A patch of leucines, alanines and glycines interspersed with charged groups poses a double problem: a binder must cover the greasy surface without burying polar atoms that have no partner. This was the site presented by peptidase M52, a hydrogen uptake protein from Mycolicibacterium smegmatis. All structures and changes in binding described here were computed, and none was measured.

Target sequence: MTVLVIGIGNEARRDDGVGIAAVHEIAQRRLPGVEAMVTSGDPGELLDAWAGVPTVIAVDAAVSPSATPGTVRRWTPADLPRDLGGVSSHALGLAGAYRLGEALGQSPGRLIVLTVDVVDVGYGFGMTDAVAGAVPDVVAVILREAGLHEAVRDV

Starting 67-residue minibinder: MSEKEILLEQIKELKKSLRPSGSDEKASKFLDELEEDLKNHPPSEEELLIFKQLLNVFIKYIKKKKQ

Predicted structure:
Amino acid sequence: MTVLVIGIGNEARRDDGVGIAAVHEIAQRRLPGVEAMVTSGDPGELLDAWAGVPTVIAVDAAVSPSATPGTVRRWTPADLPRDLGGVSSHALGLAGAYRLGEALGQSPGRLIVLTVDVVDVGYGFGMTDAVAGAVPDVVAVILREAGLHEAVRDV
Amino acid sequence: MSEKEILLEQIKELKKSLRPSGSDEKASKFLDELEEDLKNHPPSEEELLIFKQLLNVFIKYIKKKKQ
């Protein structure tokens, strides 16, 4: 009966640290029944962490030519790409880990993926103002996804 | 042998140890899909690393399952 929030990214790559920033905010709140972790996206770490967990919320950055920096988007496993050749490396690793977990019986109860549109993933610490300003919005979405699970139980 | 070719050979060998019409059906299907992905797209160095990571996890778990 645990929610696991996973921040995926690299703080040394500017906006690519947004998932980690959001998860640090979640961890500081010390919410009962909510665990938090960060990772670079290693598939073994993901499977080990999420297997048998009722709800997993993964938070990642998304780079796109049509990005609206700071926009939070929500994806399910059905939305994740199967093809390794057309996506960012984080999405590829996450999609691959999920597929592998399904094949090996190492699945979460449900997986929600949140992405934040970003533009600058160059080397360096610190996020752009637009993406940094979105972190409270990302946190709010995380809390709603975690609370939606609890609200269903109240019905 | 290139990194891609090494991975493809590892996949081929792993498939020989599985029972695709039995308890290993899902695992065998995963390997088929991974092999197809490797063959159909020239992977970048980063993508090759992800393939290696996935396969290493697969091997680790299959060994544990057979214990």

The binder's helix 2 laid Phe30 against target Arg99, Leu100 and Ala103, and the following loop brought His41 to target Asp83. Helix 3 ran from target Ser89 and Leu92, past Pro43, to Leu104. Each step made swaps in the best design so far and was judged against it.

## Step 1: positions 27 and 46

With p.Ala27Arg/p.Glu46Tyr installed, the binder was predicted to be an equivalent one. In helix 2, Ala27 had only grazed target Ala103, and arginine merely brushed that residue and Leu104. In helix 3, Glu46 had rested on target Ser89, whereas tyrosine skimmed Ser89 and His90. Neither larger side chain found a firm seat, and both were dropped.

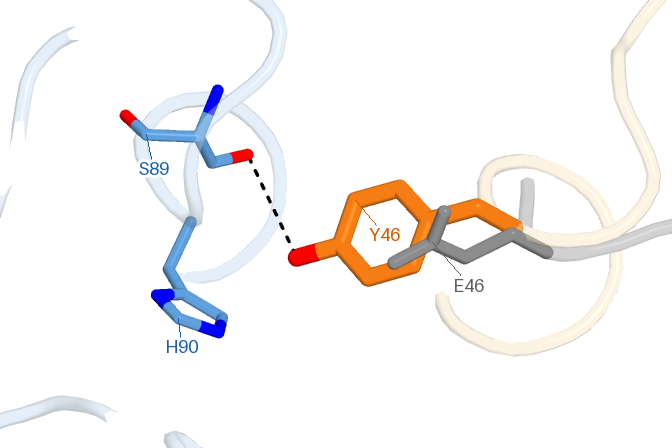
The p.Glu46Tyr swap beside target Ser89 and His90, with the old side chain gray, the new one orange and target residues blue. Throughout, dashed lines are the polar contacts of just the one model drawn; the text goes by what most predictions agree on, which may be fewer bonds.

## Step 2: positions 53 and 54

The p.Gln53Lys/p.Leu54Phe variant probably bound about equally, by prediction, and was set aside. Lysine leaned on target Pro43 as glutamine had, while phenylalanine took over leucine's contacts with target Pro43, Gly96 and Leu100. Glycine leaves room on a helix surface, which may explain how the ring fitted, but the extra bulk brought no evident benefit.

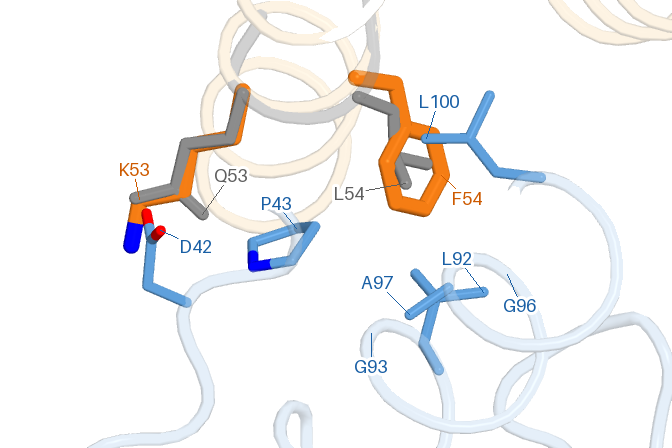
The p.Gln53Lys/p.Leu54Phe swaps near target Pro43, Gly96 and Leu100.

## Step 3: positions 46 and 50

Carrying p.Glu46Tyr/p.Ile50His, the binder formed a modelled interaction matching that of the best design so far. Tyr46 now hydrogen-bonded to the backbone of target Ser89. Ile50 had touched target Ser89 and Leu92; histidine lay on Leu92 and Gly93 and bonded to the Leu92 backbone. New hydrogen bonds may only repay the cost of displacing water, and the pair was not kept.

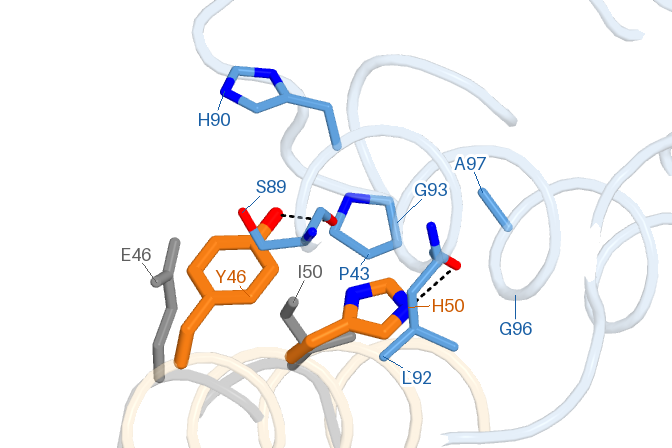
The p.Glu46Tyr/p.Ile50His swaps beside target Ser89, Leu92 and Gly93.

## Step 4: positions 41 and 54

What p.His41Lys/p.Leu54Tyr produced was essentially unaltered predicted binding, so neither swap was retained. In the binder's loop, lysine replaced histidine's hydrogen bond to target Asp83 with a salt bridge but gave up the packing against Asp83 and Gly85. Tyr54 covered target Pro43, Gly96 and Leu100 as leucine had, again suggesting room for a ring.

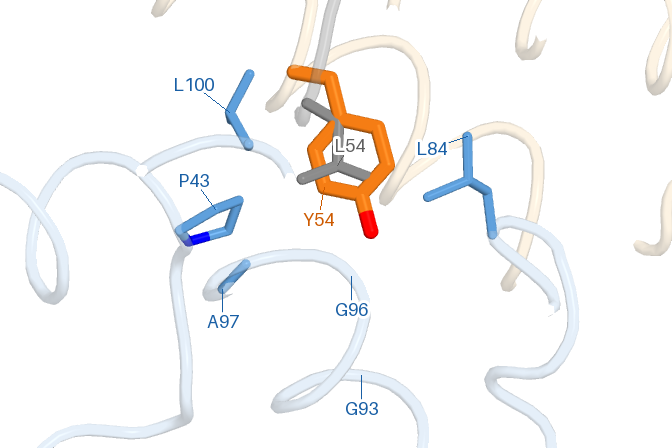
The p.Leu54Tyr swap among target Pro43, Gly96 and Leu100.

## Step 5: positions 26 and 51

With p.Lys26Asn/p.Phe51Tyr in place, the binder was expected to perform about as before. Asparagine kept lysine's contact with target Ala103, a methyl group that has no use for a charge. In helix 3, the ring at 51 moved from target Leu84 to Leu92 on gaining its hydroxyl. Trading one leucine for another looked like an even exchange, and the starting design stood.

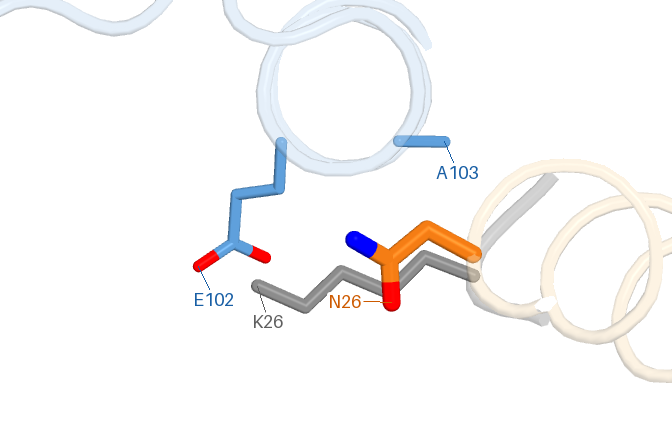
The p.Lys26Asn swap next to target Glu102 and Ala103.

## Step 6: positions 36 and 50

The p.Glu36Gln/p.Ile50Val variant was computed to bind about as well and was not adopted. Position 36, in helix 2, had no lasting contact with the target in either form. Valine, a carbon shorter than isoleucine, lost target Ser89 but held Leu92, apparently enough for this position.

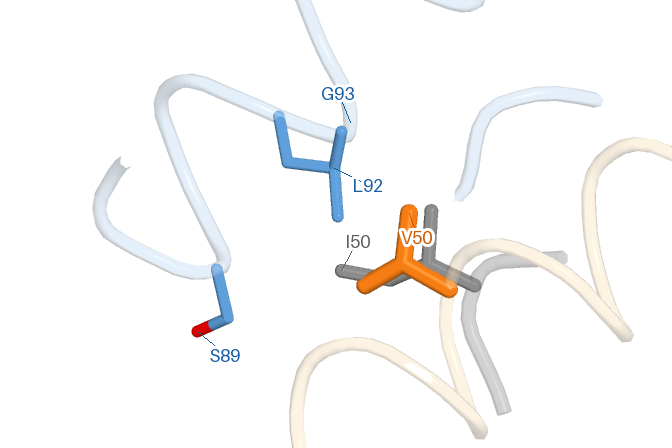
The p.Ile50Val swap facing target Ser89, Leu92 and Gly93.

## Step 7: positions 46 and 61

Carrying p.Glu46Gln/p.Tyr61Phe, the binder was predicted to hold the target about as firmly as before. Gln46 added a hydrogen bond to glutamate's packing on target Ser89. Late in helix 3, phenylalanine lay against target Leu104 and Gln106 just as tyrosine had, so the hydroxyl seemed dispensable here. Neither swap went forward.

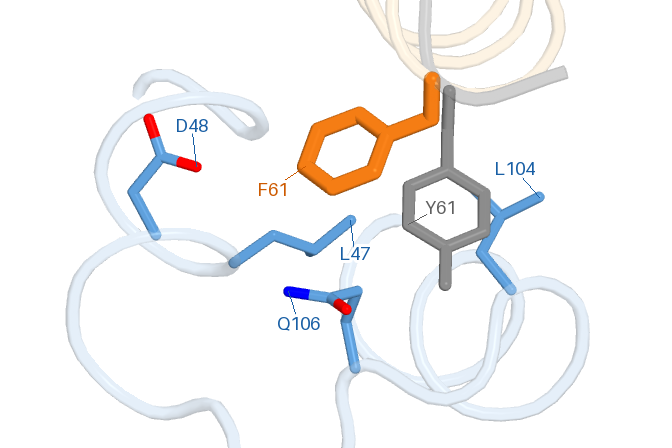
The p.Tyr61Phe swap near target Leu47, Asp48, Leu104 and Gln106.

## Step 8: positions 41 and 47

What p.His41Asn/p.Glu47His yielded was no real change in modelled binding. Asn41 preserved the hydrogen bond to target Asp83 and the contact with Gly85, though it no longer packed against Asp83. Early in helix 3, Glu47 had simply rested on target Leu92; histidine also reached Ser89 and bonded to the Val87 backbone. Gains and losses may have cancelled, and the pair was discarded.

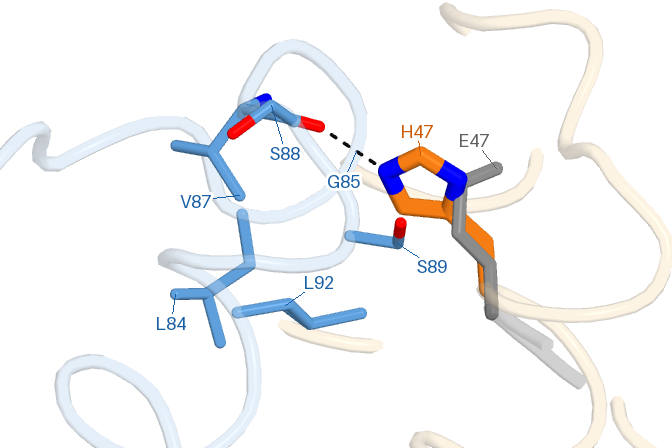
The p.Glu47His swap beside target Val87, Ser89 and Leu92.

## Step 9: positions 27 and 61

With p.Ala27Val/p.Tyr61Asp installed, the binder was predicted to be far inferior and was rejected. Val27 only brushed target Ala103 and Leu104. Asp61 still touched target Leu104 but lost tyrosine's contact with Gln106. Replacing a ring with a carboxylate beside a leucine, and near target Asp48, was plausibly costly. Valine, which helices accommodate less readily than alanine, could also have contributed.

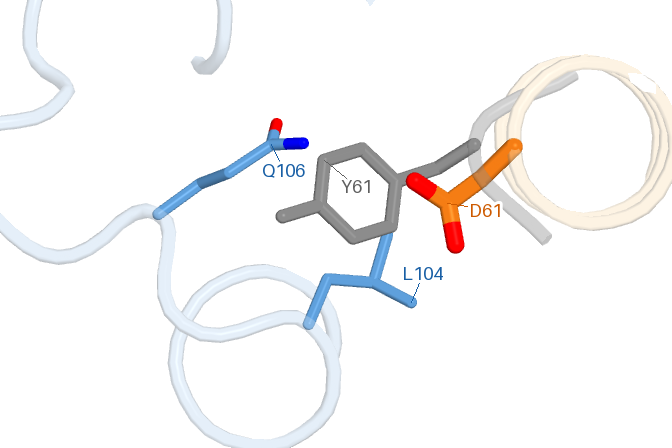
The p.Tyr61Asp swap beside target Leu104 and Gln106.

## Step 10: positions 41 and 47

The p.His41Tyr/p.Glu47Gln variant was predicted to bind better and became the best design so far. Tyr41 left histidine's hydrogen bond to target Asp83 and lay over Gly85 and Gly86. Gln47 kept target Leu92 and bonded to the Val87 backbone, while the binder's Phe51 also reached target Leu92.

Glycines expose flat backbone that suits a broad ring, and an amide can donate a hydrogen bond where a carboxylate cannot. Either swap might have helped, although His47 had bonded to the same backbone in step 8 without a net gain.

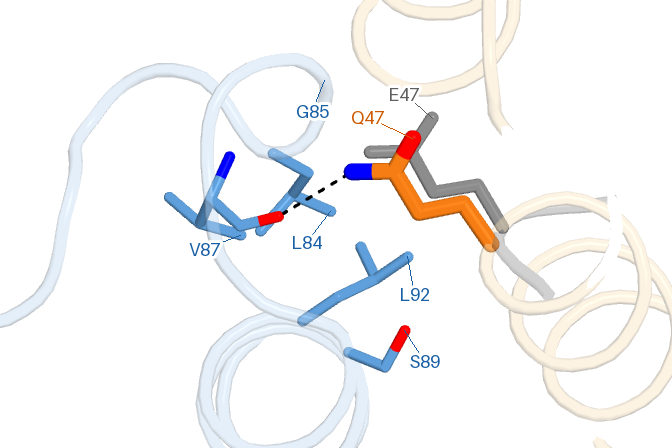
The p.Glu47Gln swap near target Val87, Ser89 and Leu92.

## Step 11: positions 27 and 30

Carrying p.Ala27Ile/p.Phe30Tyr, the binder formed a much weaker modelled interaction, and the pair was dropped. Isoleucine pressed on target Ala103 and Leu104, which alanine had hardly reached. Tyr30 retained phenylalanine's hold on target Arg99 and Leu100 but lost Ala103. The binder's Phe58 came off target Leu104, and Tyr61 lost Gln106 and the hydrogen bond to target Asp48 that it made in the best design so far. Added bulk on helix 2 may have unseated helix 3.

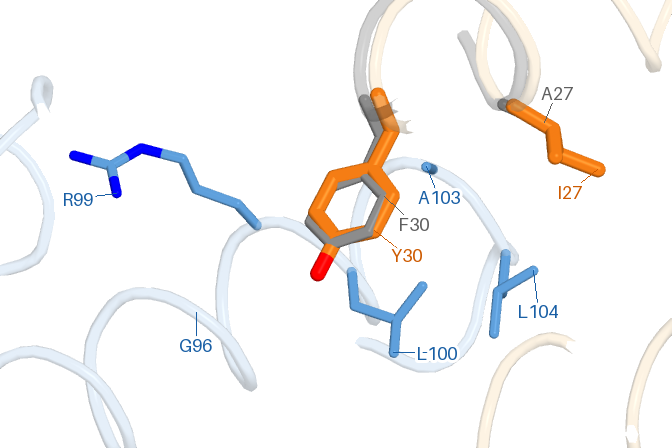
The p.Ala27Ile/p.Phe30Tyr swaps against target Arg99, Leu100, Ala103 and Leu104.

## Step 12: positions 37 and 61

What p.Asp37Asn/p.Tyr61Trp produced was much the same predicted binding, and neither was kept. In helix 2, Asp37 had sat close to the like charge of target Asp83. Asparagine removed that clash, kept the bond to the target's Leu84 backbone and added one to Gly85. Trp61 held target Leu104 but gave up Asp48 and Gln106, and the binder's Lys60 lost its salt bridge to target Asp48. These effects may have offset each other.

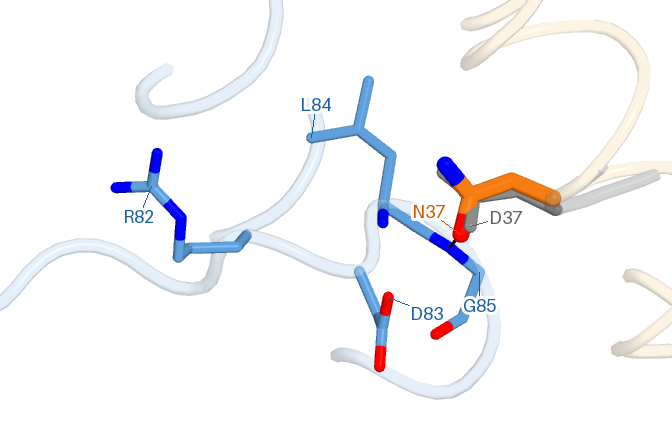
The p.Asp37Asn swap beside target Asp83, Leu84 and Gly85.

## Step 13: positions 53 and 54

With p.Gln53Val/p.Leu54Ser introduced, the binder was expected to be markedly poorer, and it was abandoned. Val53 stayed on target Pro43. Leu54 had covered target Pro43 and Gly96, whereas serine scarcely reached Pro43 and Leu100. Since large rings had been tolerated at 54, a small polar residue leaving this patch unfilled was the likelier cause, though valine was not tested alone.

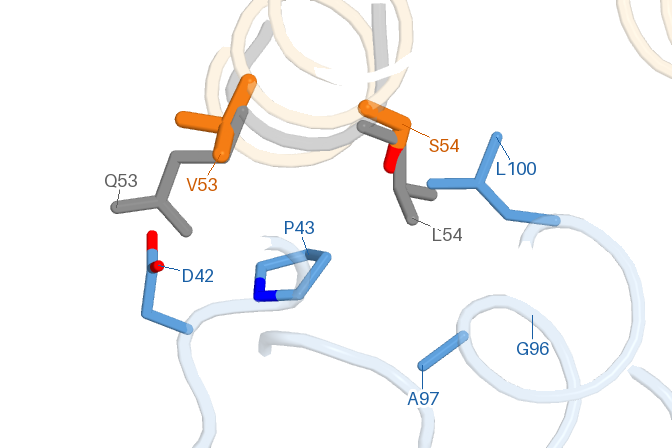
The p.Gln53Val/p.Leu54Ser swaps near target Pro43, Gly96 and Leu100.

## Step 14: positions 43 and 60

The p.Pro43Phe/p.Lys60Arg variant was computed to bind better, and both swaps joined Tyr41 and Gln47 in the best design so far. The binder's loop residue Pro43 had made no stable contact, but phenylalanine settled on target Leu84 and Gly85. Arg60 continued lysine's salt bridge to target Asp48, and the binder's Gln47 shifted its hydrogen bond from target Val87 to Ser89. Newly covered hydrophobic surface offered the simplest explanation, but arginine's share could not be separated.

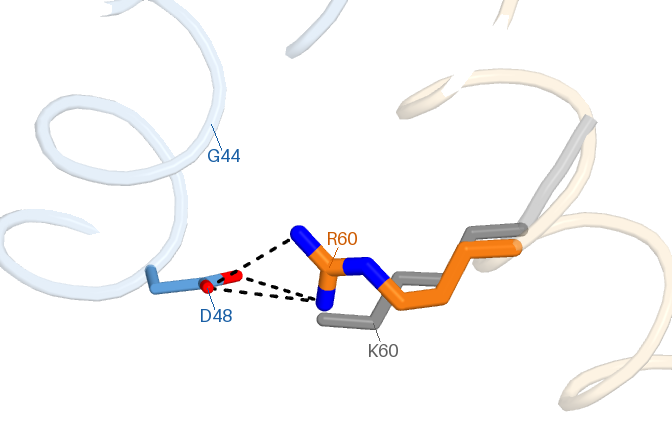
The p.Lys60Arg swap near target Gly44 and Asp48.

## Step 15: positions 50 and 58

Carrying p.Ile50Val/p.Phe58Val, the binder made a predicted interaction on a par with that of the best design so far, which stayed in place. Val50 kept isoleucine's contact with target Leu92, and Val58 kept phenylalanine's with target Leu100. Smaller hydrophobic side chains apparently sufficed at both helix 3 positions, provided they still reached those leucines.

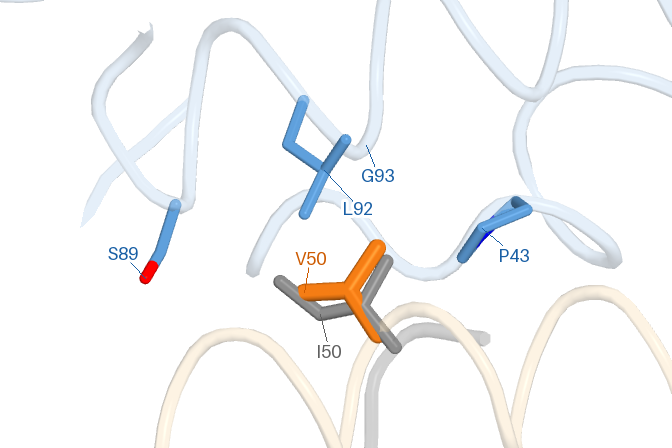
The p.Ile50Val swap near target Pro43, Ser89 and Leu92.

## Step 16: positions 27 and 30

What p.Ala27Ile/p.Phe30Tyr produced in this newer background was far weaker modelled binding, and it was rejected again. Ile27 pressed on target Leu104 instead of grazing Ala103, while Tyr30 retained phenylalanine's contacts with target Arg99, Leu100 and Ala103. Helix 3 kept its hold on target Leu104 this time, so the explanation from step 11 was at best incomplete. The contacts did not account for so large a loss.

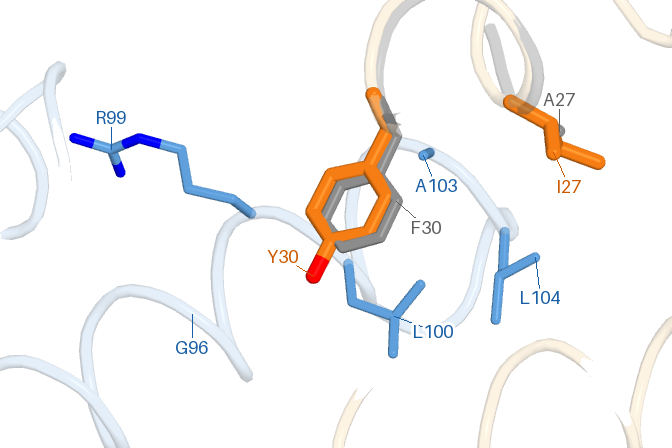
The p.Ala27Ile/p.Phe30Tyr swaps beside target Leu100, Ala103 and Leu104.

## Step 17: positions 27 and 61

With p.Ala27Ile/p.Tyr61Trp installed, the binder was predicted to be inferior and was not carried forward. Isoleucine again met target Leu104, beyond alanine's light touch on Ala103. Tyr61 had contacted target Leu47, Leu104 and Gln106 and bonded to Asp48; tryptophan retained only Leu104. As tryptophan had been tolerated in step 12, suspicion fell on Ile27.

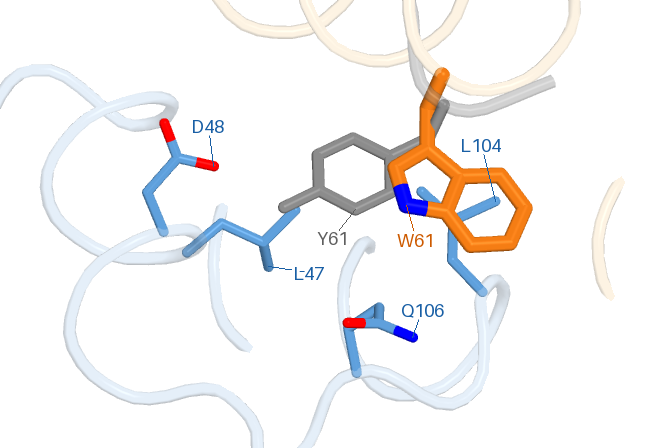
The p.Tyr61Trp swap among target Leu47, Asp48, Leu104 and Gln106.

## Step 18: positions 17 and 61

The p.Ser17Thr/p.Tyr61Trp variant probably bound about equally, in the prediction, and was not adopted. Position 17, in helix 1, made no steady target contact either way. Trp61 shed the same tyrosine contacts as in step 17 and kept target Leu104, now without an evident penalty. That pointed to Ile27 as the earlier liability, perhaps because branching close to the backbone fitted poorly there.

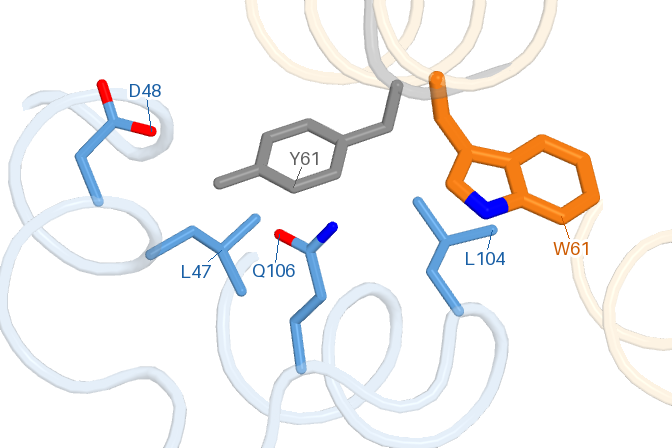
The p.Tyr61Trp swap facing target Leu104 and Gln106, with Leu47 and Asp48 nearby.

## What the target asked of a binder

The best design overall came from step 14 and carried p.His41Tyr/p.Pro43Phe/p.Glu47Gln/p.Lys60Arg. It was predicted to bind better than the start, with a confidently modelled interface.

Final sequence: MSEKEILLEQIKELKKSLRPSGSDEKASKFLDELEEDLKNYPFSEEQLLIFKQLLNVFIRYIKKKKQ

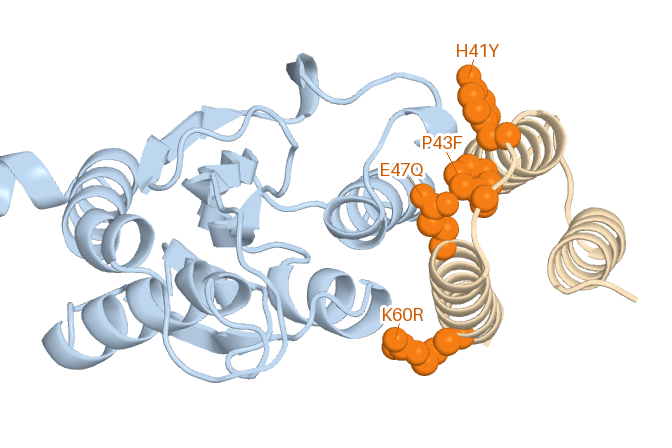
The whole final complex, with the target pale blue, the binder pale orange and side chains that differ from the start shown as orange spheres.

The predictions favored a hydrophobic core: binder Phe30 on target Arg99, Leu100 and Ala103, Phe51 on Leu84 and Leu92, Leu54 on Pro43 and Gly96, and Val57 and Phe58 on Leu100. Binder position 54 accepted leucine or an aromatic ring, position 61 accepted any of phenylalanine, tyrosine and tryptophan against target Leu104, and valine sufficed at 50 and 58.

Both predicted gains included an aromatic residue in the binder's loop, at 41 or 43, covering the target's surface around Gly85. Each arrived with a polar partner, Gln47 near target Val87 and Ser89 or Arg60 at target Asp48, so the pairs were best kept together. Extra hydrogen bonds from binder positions 37, 46 and 50 brought no net advantage in the combinations tried.

The predictions argued against β-branched residues at binder position 27, most clearly isoleucine; alanine served there and arginine was tolerated. Tyr30, Ser54 and Asp61 each appeared only in strongly disfavored pairs. Although none was tested alone, the results favored keeping polar groups off these hydrophobic contacts.